User: The target is the sulfurtransferase TusA, or a domain of it, and the binder is an antibody Fv.

Target sequence: MCALTDQAEVYQIDAVGLVCPLPVLRFKKRTQGLPSGTRVEFLADDVSGRRDLQALCEITGHRIESVHEEDNGVIRYRICLA

Starting Fv: VH: QVQLQESGPGLVKPSETLSLTCTVSGFSIDDEVLHWVRQAPGKGLEWLGVIMLFGQTVYNTPFTSRLTISVDTSKNQFSLKLSSVTAADTAVYYCARLDDDDNYHWGQGTLVTVSS VL: EIVLTQSPDFQSVTPKEKVTITCRASQSVRNYLHWYQQKPDQSPKLLIKHASSLESGIPSRFSGSGSGTDFTLTINSLEAEDAATYYCQQSLSTPSTFGQGTKLEIK

The two are predicted to dock like this:
Amino acid sequence: MCALTDQAEVYQIDAVGLVCPLPVLRFKKRTQGLPSGTRVEFLADDVSGRRDLQALCEITGHRIESVHEEDNGVIRYRICLA
Amino acid sequence: QVQLQESGPGLVKPSETLSLTCTVSGFSIDDEVLHWVRQAPGKGLEWLGVIMLFGQTVYNTPFTSRLTISVDTSKNQFSLKLSSVTAADTAVYYCARLDDDDNYHWGQGTLVTVSS
Amino acid sequence: EIVLTQSPDFQSVTPKEKVTITCRASQSVRNYLHWYQQKPDQSPKLLIKHASSLESGIPSRFSGSGSGTDFTLTINSLEAEDAATYYCQQSLSTPSTFGQGTKLEIK
């Protein structure tokens, strides 16, 4: 359970500056093989990719725990891997 | 190392359907974004289309009525079908994989000739 | 869709000379502009990614510059092996598009 332990190491994926399909492709490639329950912080500034990320998470069972939009246009996703 | 190999019939008659496959080795095809590009003899590169992570396809406008790009995950293959071909469709056809660093990895290409 | 126009279409050049090839986009592609080299009977080979990033293994005589709509590929001291056709490609907008190509030949 990702949300219950907060002590889990956060795996950071930086996709700032990338445009569709690269942010979601990077997320998928870099989360392959990571243990269930891994917490991921995913950074992107391409708003067009949000729907694809949501679809990927629905298919894989990953849970988007939060979405934070910063003033500089960076979107910070916190995701618990299934 | 991911490797790409195009394969197809080499010769297709006019009005028929050109069918090609791109076999991916080294990784699961579910995690790949793949483009098809062609080059007519003596001409430039022409982007045909892409298949995305969830099977979504986008085709270059002139090809939207004739082109189908698909994936068969059980065979680790991408496919291209181009219907109603003419001599203008004679070309070397390439598949190209996009990685997560915005690099394209090209296959060797396969020549398809459209002739009676 | 975004049209890329290269200049020149063809150039005959002397070894050791500086060669400049341009690519103009019909609308901004930011820095999502890439340069390829293609020799006869070969697949295209990526030279420059994102306007100016030289790919690993590519000689330092190749460089790229520009952003937005105007881009340049430069070969600072042409070698005989650089005779090839060069293409620009944009990857910002789908459909991805290529320039029409620039063929370089050795005098």

What is the site like?

Model: It is largely helical, with a hydrophobic patch (Pro21, Leu22, Val24, Leu25) beside a basic cluster (Arg26, Lys28, Lys29, Arg30). Antibody residues are marked HC or LC for heavy or light chain and numbered sequentially along each; unmarked residues are the target's. All structures and outcomes here are computational predictions for the interface, not measurements.

User: Does HC Asp102 to Trp weaken the interaction?

Model: Yes, the predicted interaction is far weaker. The aspartate rests against Leu22, whereas the variant has no reliable pose. Tryptophan may be too bulky here.

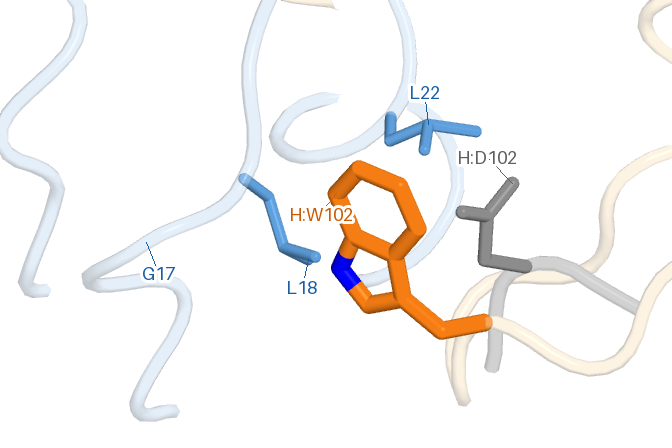
HC Asp102 to Trp near Gly17, Leu18 and Leu22, with the old side chain gray, the new one orange and target residues blue. The close-ups each come from a single predicted structure, whose polar contacts are dashed; the discussion ignores those that don't recur across predictions.

User: Is the HC Gln56 to Lys variant a weaker or stronger partner?

Model: Stronger, by prediction, and it becomes the running best. Neither side chain holds a target contact, so the effect seems indirect. HC Asp30 trades its backbone hydrogen bond to Lys28 for a salt bridge, while HC Asp31 loses hydrogen bonds to Lys29 and Gln32.

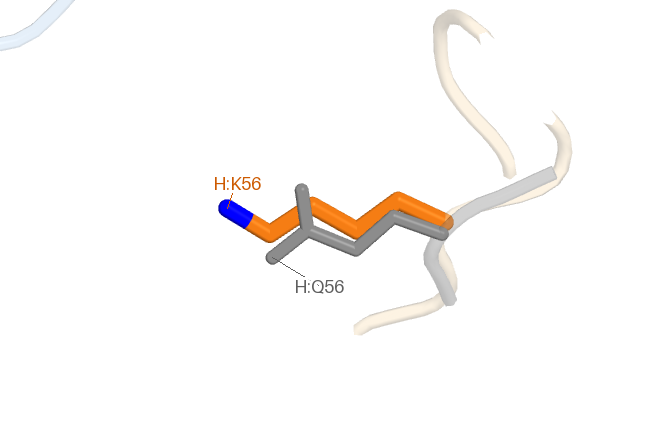
HC Gln56 to Lys, with no target residue close enough to draw.

User: Would LC Arg30 to Ile be a gain or a loss?

Model: A predicted loss. Arginine grazes Val19, while isoleucine makes no lasting contact. The salt bridge from HC Asp30 to Lys28 also goes, which may contribute.

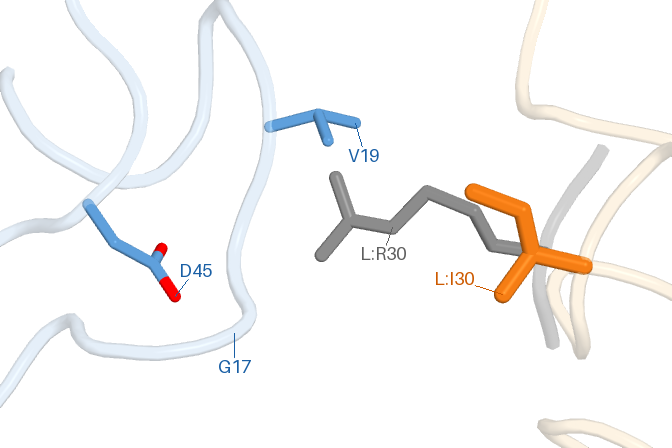
LC Arg30 to Ile near Gly17, Val19 and Asp45.

User: Up, down, or flat: binding after HC Asp100 to Asn with LC Arg30 to Pro?

Model: Sharply down, as modelled. HC Asp100 lies against Leu25, Arg26 and Lys29 and forms a salt bridge with target Arg30; the variant cannot be placed confidently. Asparagine removes the charge and proline may distort the LC loop, so either could be responsible.

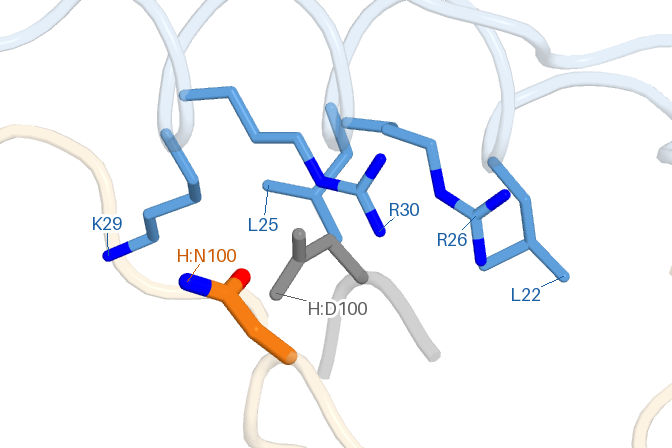
HC Asp100 to Asn near Leu25, Arg26, Lys29 and target Arg30.

User: Does HC Val33 to Glu with HC Leu53 to Phe weaken the interaction?

Model: Yes, the computed weakening is large. HC Val33 touches Pro21 and Leu25, and HC Leu53 touches Val24 and Leu25, but the variant has no dependable pose. Charge or extra bulk could each disturb this hydrophobic fit.

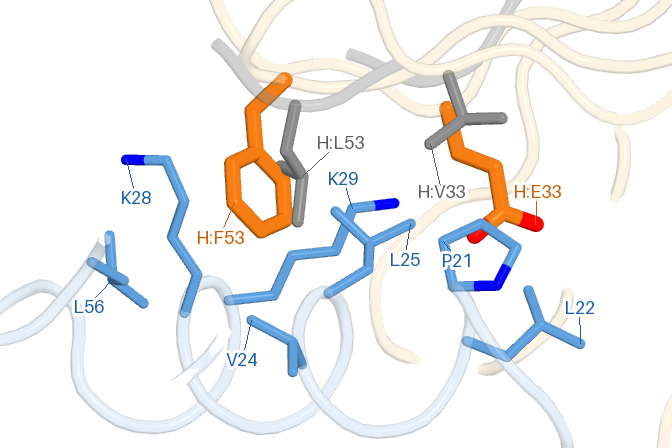
HC Val33 to Glu and HC Leu53 to Phe near Pro21, Val24 and Leu25.

User: Does LC Ser91 to Trp make a weaker or stronger partner?

Model: Much weaker, the prediction suggests. Both residues only brush Val19, so the ring adds little. Elsewhere, HC Val33 leaves Leu25, HC Asp30 loses its salt bridge, and HC Arg97 nears the similarly positive Lys29, suggesting that the bulk shifts the interface.

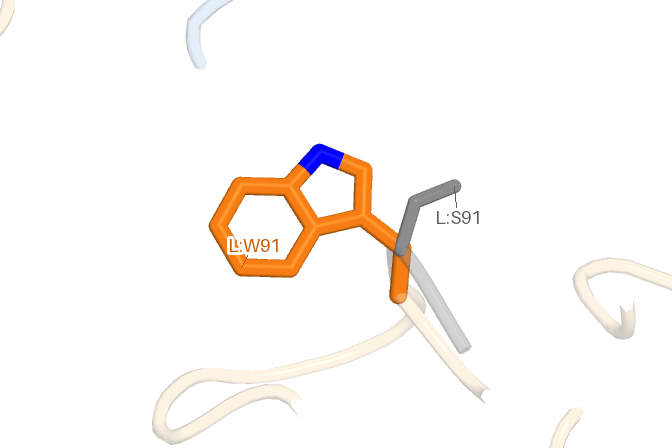
LC Ser91 to Trp, with no target residue close enough to draw.

User: Would HC Leu98 to Met with HC Asp101 to Glu be a gain or a loss?

Model: A large predicted loss. Methionine keeps leucine's contacts with Pro21 and Leu22, but glutamate drops aspartate's salt bridges to the target's Arg26 and Arg30. HC Asp30 loses its bridge too. Poorer charge pairing is a plausible cause, though neither substitution is isolated.

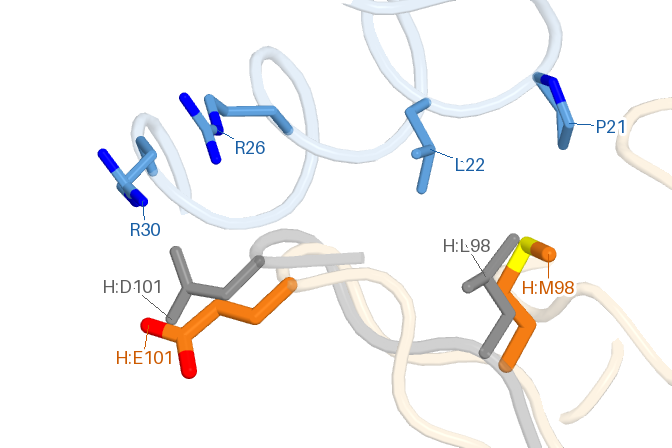
HC Leu98 to Met and HC Asp101 to Glu near Pro21, Leu22, Arg26 and target Arg30.

User: Up, down, or flat after HC Asp100 to Trp?

Model: Predicted binding is far down. Aspartate pairs with target Arg30, whereas tryptophan yields no trustworthy pose. A large neutral ring probably suits the basic cluster poorly.

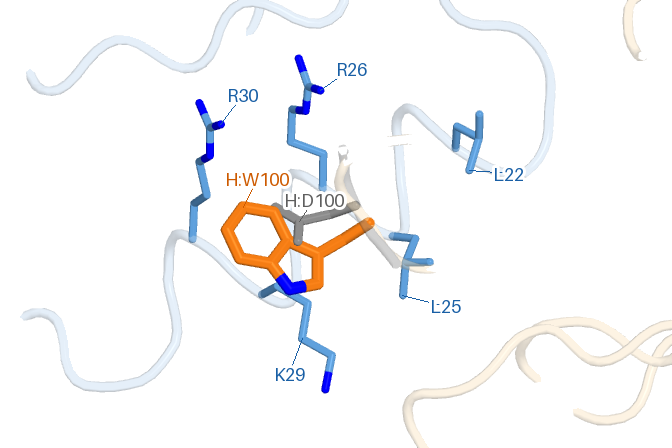
HC Asp100 to Trp near Leu25, Arg26, Lys29 and target Arg30.

User: Does HC Val33 to Trp with HC Asp101 to Tyr weaken the interaction?

Model: Yes, the modelled interaction weakens, and the pose changes. Tryptophan meets Lys29 and Gln32 instead of valine's Pro21 and Leu25. Tyrosine lies against Leu22, without aspartate's bridges to the target arginines. Either substitution might drive the rearrangement.

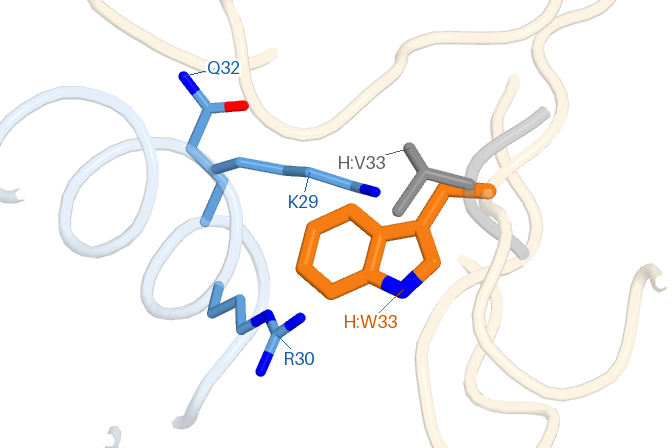
HC Val33 to Trp near Lys29, target Arg30 and Gln32, with the old binder laid onto the new pose.

User: Is the HC Asp102 to Ala variant weaker or stronger?

Model: Stronger in the prediction, making it the running best. Alanine keeps the contact with Leu22, plausibly sparing that hydrophobic side chain a charged neighbor without tryptophan's bulk. Other changes are mixed: HC Leu98 replaces HC Asp100 against Leu25, HC Asp31 regains its backbone hydrogen bond to Lys29, and HC Asp30 loses its salt bridge.

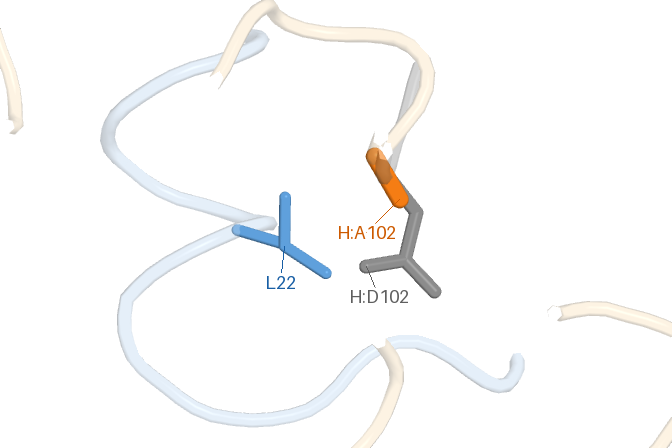
HC Asp102 to Ala beside Leu22.

User: Would LC Asn31 to Lys with LC Ser96 to Thr be a gain or a loss?

Model: A computed gain, and both join the running best. Neither position steadily touches the target before or after. HC Asp100 takes Leu25 back from HC Leu98, and HC Asp101 loses its bridge to target Arg30. These contacts do not explain the gain, and neither substitution can be credited alone.

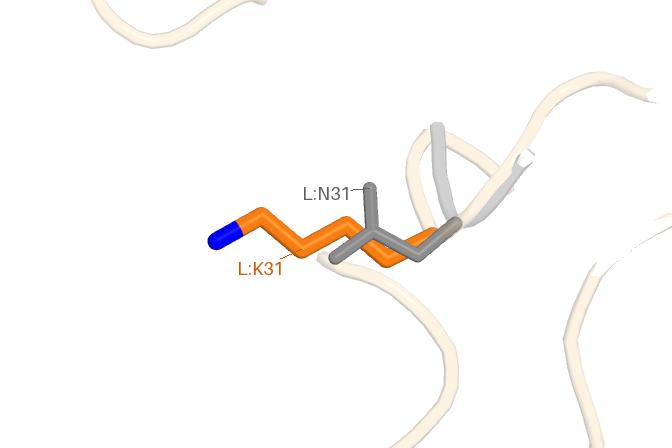
LC Asn31 to Lys, with no target residue close enough to draw.

User: Up, down, or flat after HC Phe54 to Leu?

Model: Flat, as predicted, so phenylalanine stays. Its ring spans Asp52, Ala55, Leu56 and Ile59. Leucine reaches only Ala55 and Leu56, which may be the part of this surface that matters most.

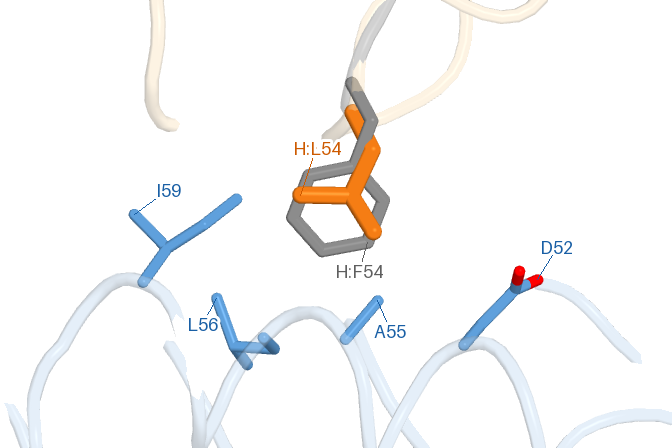
HC Phe54 to Leu near Asp52, Ala55, Leu56 and Ile59.

User: Does LC Arg30 to His weaken the interaction?

Model: No, the predicted interaction is essentially unaffected, and arginine stays. In the running best it now rests on Gly17 and hydrogen bonds to the backbone of Val16 and Gly17. Histidine keeps the Gly17 packing and bond, which apparently suffice.

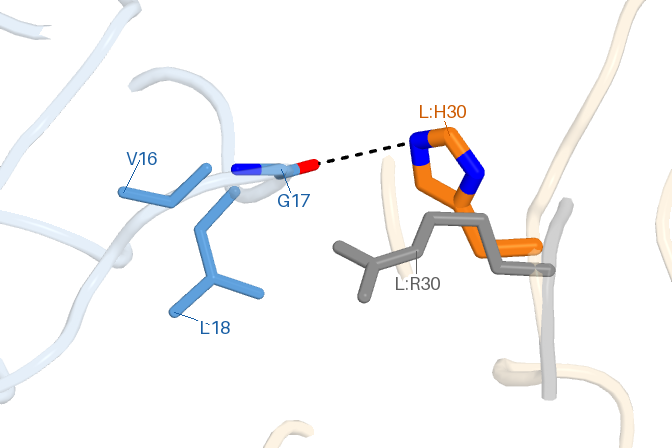
LC Arg30 to His near Val16, Gly17 and Leu18.

User: Does HC Phe54 to Met make a weaker or stronger partner?

Model: Neither, by prediction, so it is not kept. Methionine covers the same residues as phenylalanine, suggesting that a flexible hydrophobic chain can stand in for the ring.

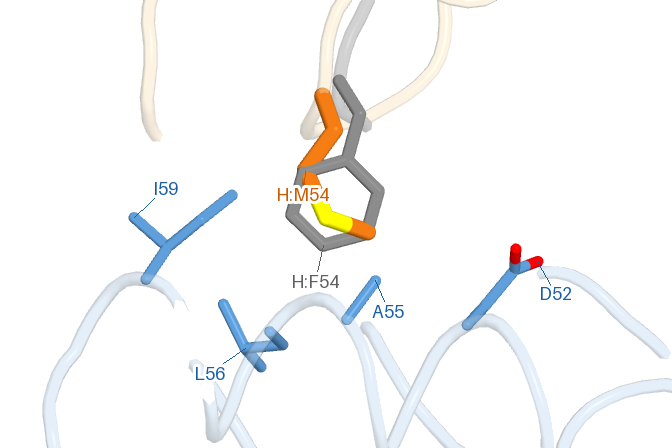
HC Phe54 to Met near Asp52, Ala55, Leu56 and Ile59.

User: Would HC Asp100 to Tyr with LC Tyr32 to Met be a gain or a loss?

Model: A modelled loss. The new HC tyrosine preserves aspartate's packing and backbone hydrogen bond to Arg26, but touches target Arg30 without a salt bridge. The LC position contacts Leu18 either way. The missing charge is a likely cause, though methionine may contribute.

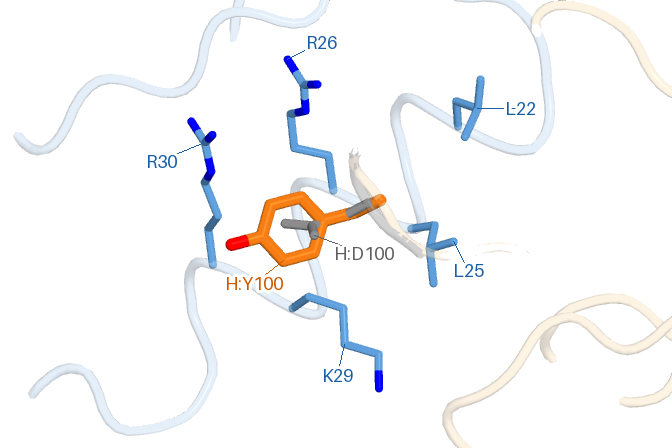
HC Asp100 to Tyr near Leu25, Arg26, Lys29 and target Arg30.

User: Up, down, or flat after HC Asp100 to Glu?

Model: Expected binding is flat, and aspartate stays. Glutamate keeps the packing and backbone hydrogen bond but loses the bridge to target Arg30. HC Asp101 picks that bridge up, perhaps compensating.

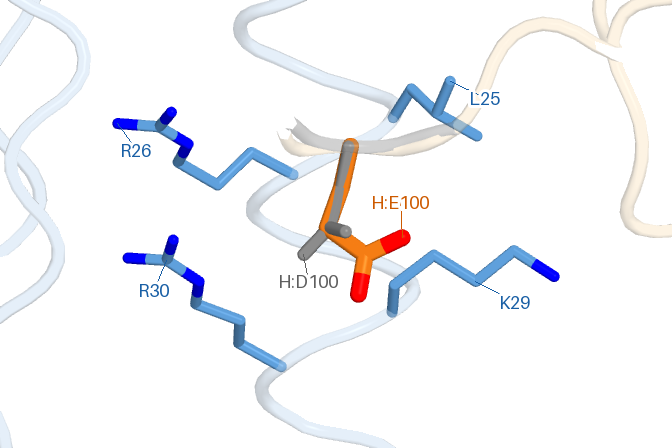
HC Asp100 to Glu near Leu25, Arg26, Lys29 and target Arg30.

User: Does HC Asp30 to Glu weaken the interaction?

Model: No, computed binding is about the same, and the running best stands. Both acids merely skim Lys28, so the extra length seems to add nothing.

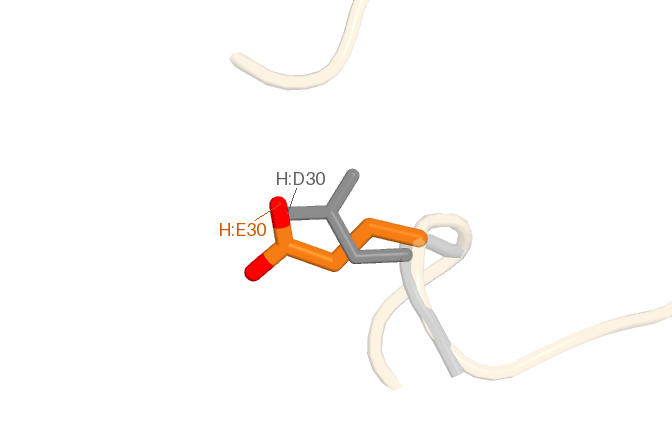
HC Asp30 to Glu, with no target residue close enough to draw.

User: Is the HC Leu98 to Trp variant weaker or stronger?

Model: Weaker, the prediction indicates. Tryptophan still meets Pro21 and Leu22, but HC Ala102 leaves Leu22, and HC Asp31 and HC Leu53 stop packing against Lys28. HC Asp30 gains a backbone hydrogen bond to Lys28, yet the larger ring appears to spoil the overall fit.

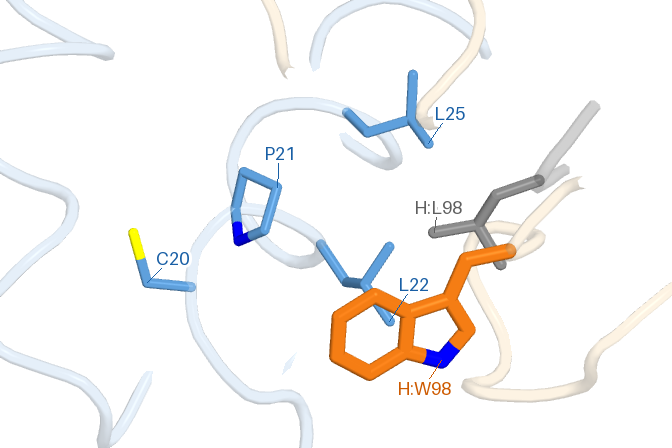
HC Leu98 to Trp near Cys20, Pro21, Leu22 and Leu25.

User: Which design is best overall?

Model: The one combining HC Gln56 to Lys, HC Asp102 to Ala, LC Asn31 to Lys and LC Ser96 to Thr. Its predicted interface is confident and ranks far above the starting one.

Final Fv: VH: QVQLQESGPGLVKPSETLSLTCTVSGFSIDDEVLHWVRQAPGKGLEWLGVIMLFGKTVYNTPFTSRLTISVDTSKNQFSLKLSSVTAADTAVYYCARLDDDANYHWGQGTLVTVSS VL: EIVLTQSPDFQSVTPKEKVTITCRASQSVRKYLHWYQQKPDQSPKLLIKHASSLESGIPSRFSGSGSGTDFTLTINSLEAEDAATYYCQQSLSTPTTFGQGTKLEIK

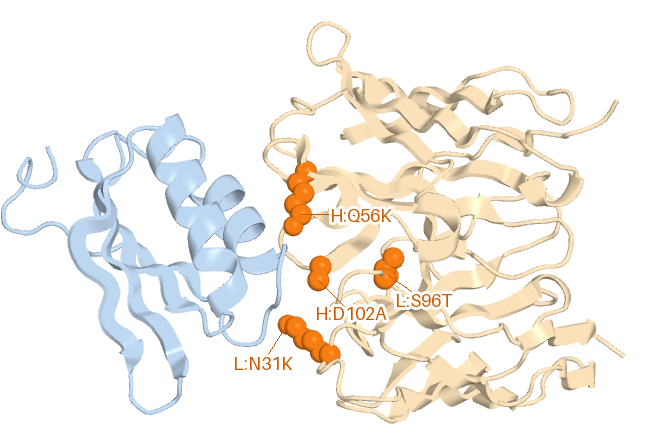
The final complex, with the target pale blue, the binder pale orange and the substituted side chains as orange spheres.

User: What does this target want from a binder?

Model: The predictions favor acids facing the basic cluster: HC Asp31 at Lys28, HC Glu32 at Lys29, HC Asp101 at Arg26 and HC Asp100 at target Arg30, with glutamate tolerated at that last position.

On the hydrophobic patch, they favor modestly sized nonpolar side chains: HC Val33, HC Met52, HC Leu53, HC Leu98 and HC Ala102. HC position 54 accepts Phe, Leu or Met against Ala55 and Leu56. LC position 30 suits a hydrogen bond donor, Arg or His, near Gly17, while LC Tyr32 and LC Leu92 cover Leu18. Substitutions outside direct contact can also help.

The predictions argue against replacing HC Asp100 or HC Asp101 with neutral residues, although most of that evidence comes from paired substitutions. They also argue against crowding the interface: every variant that introduces tryptophan fares worse.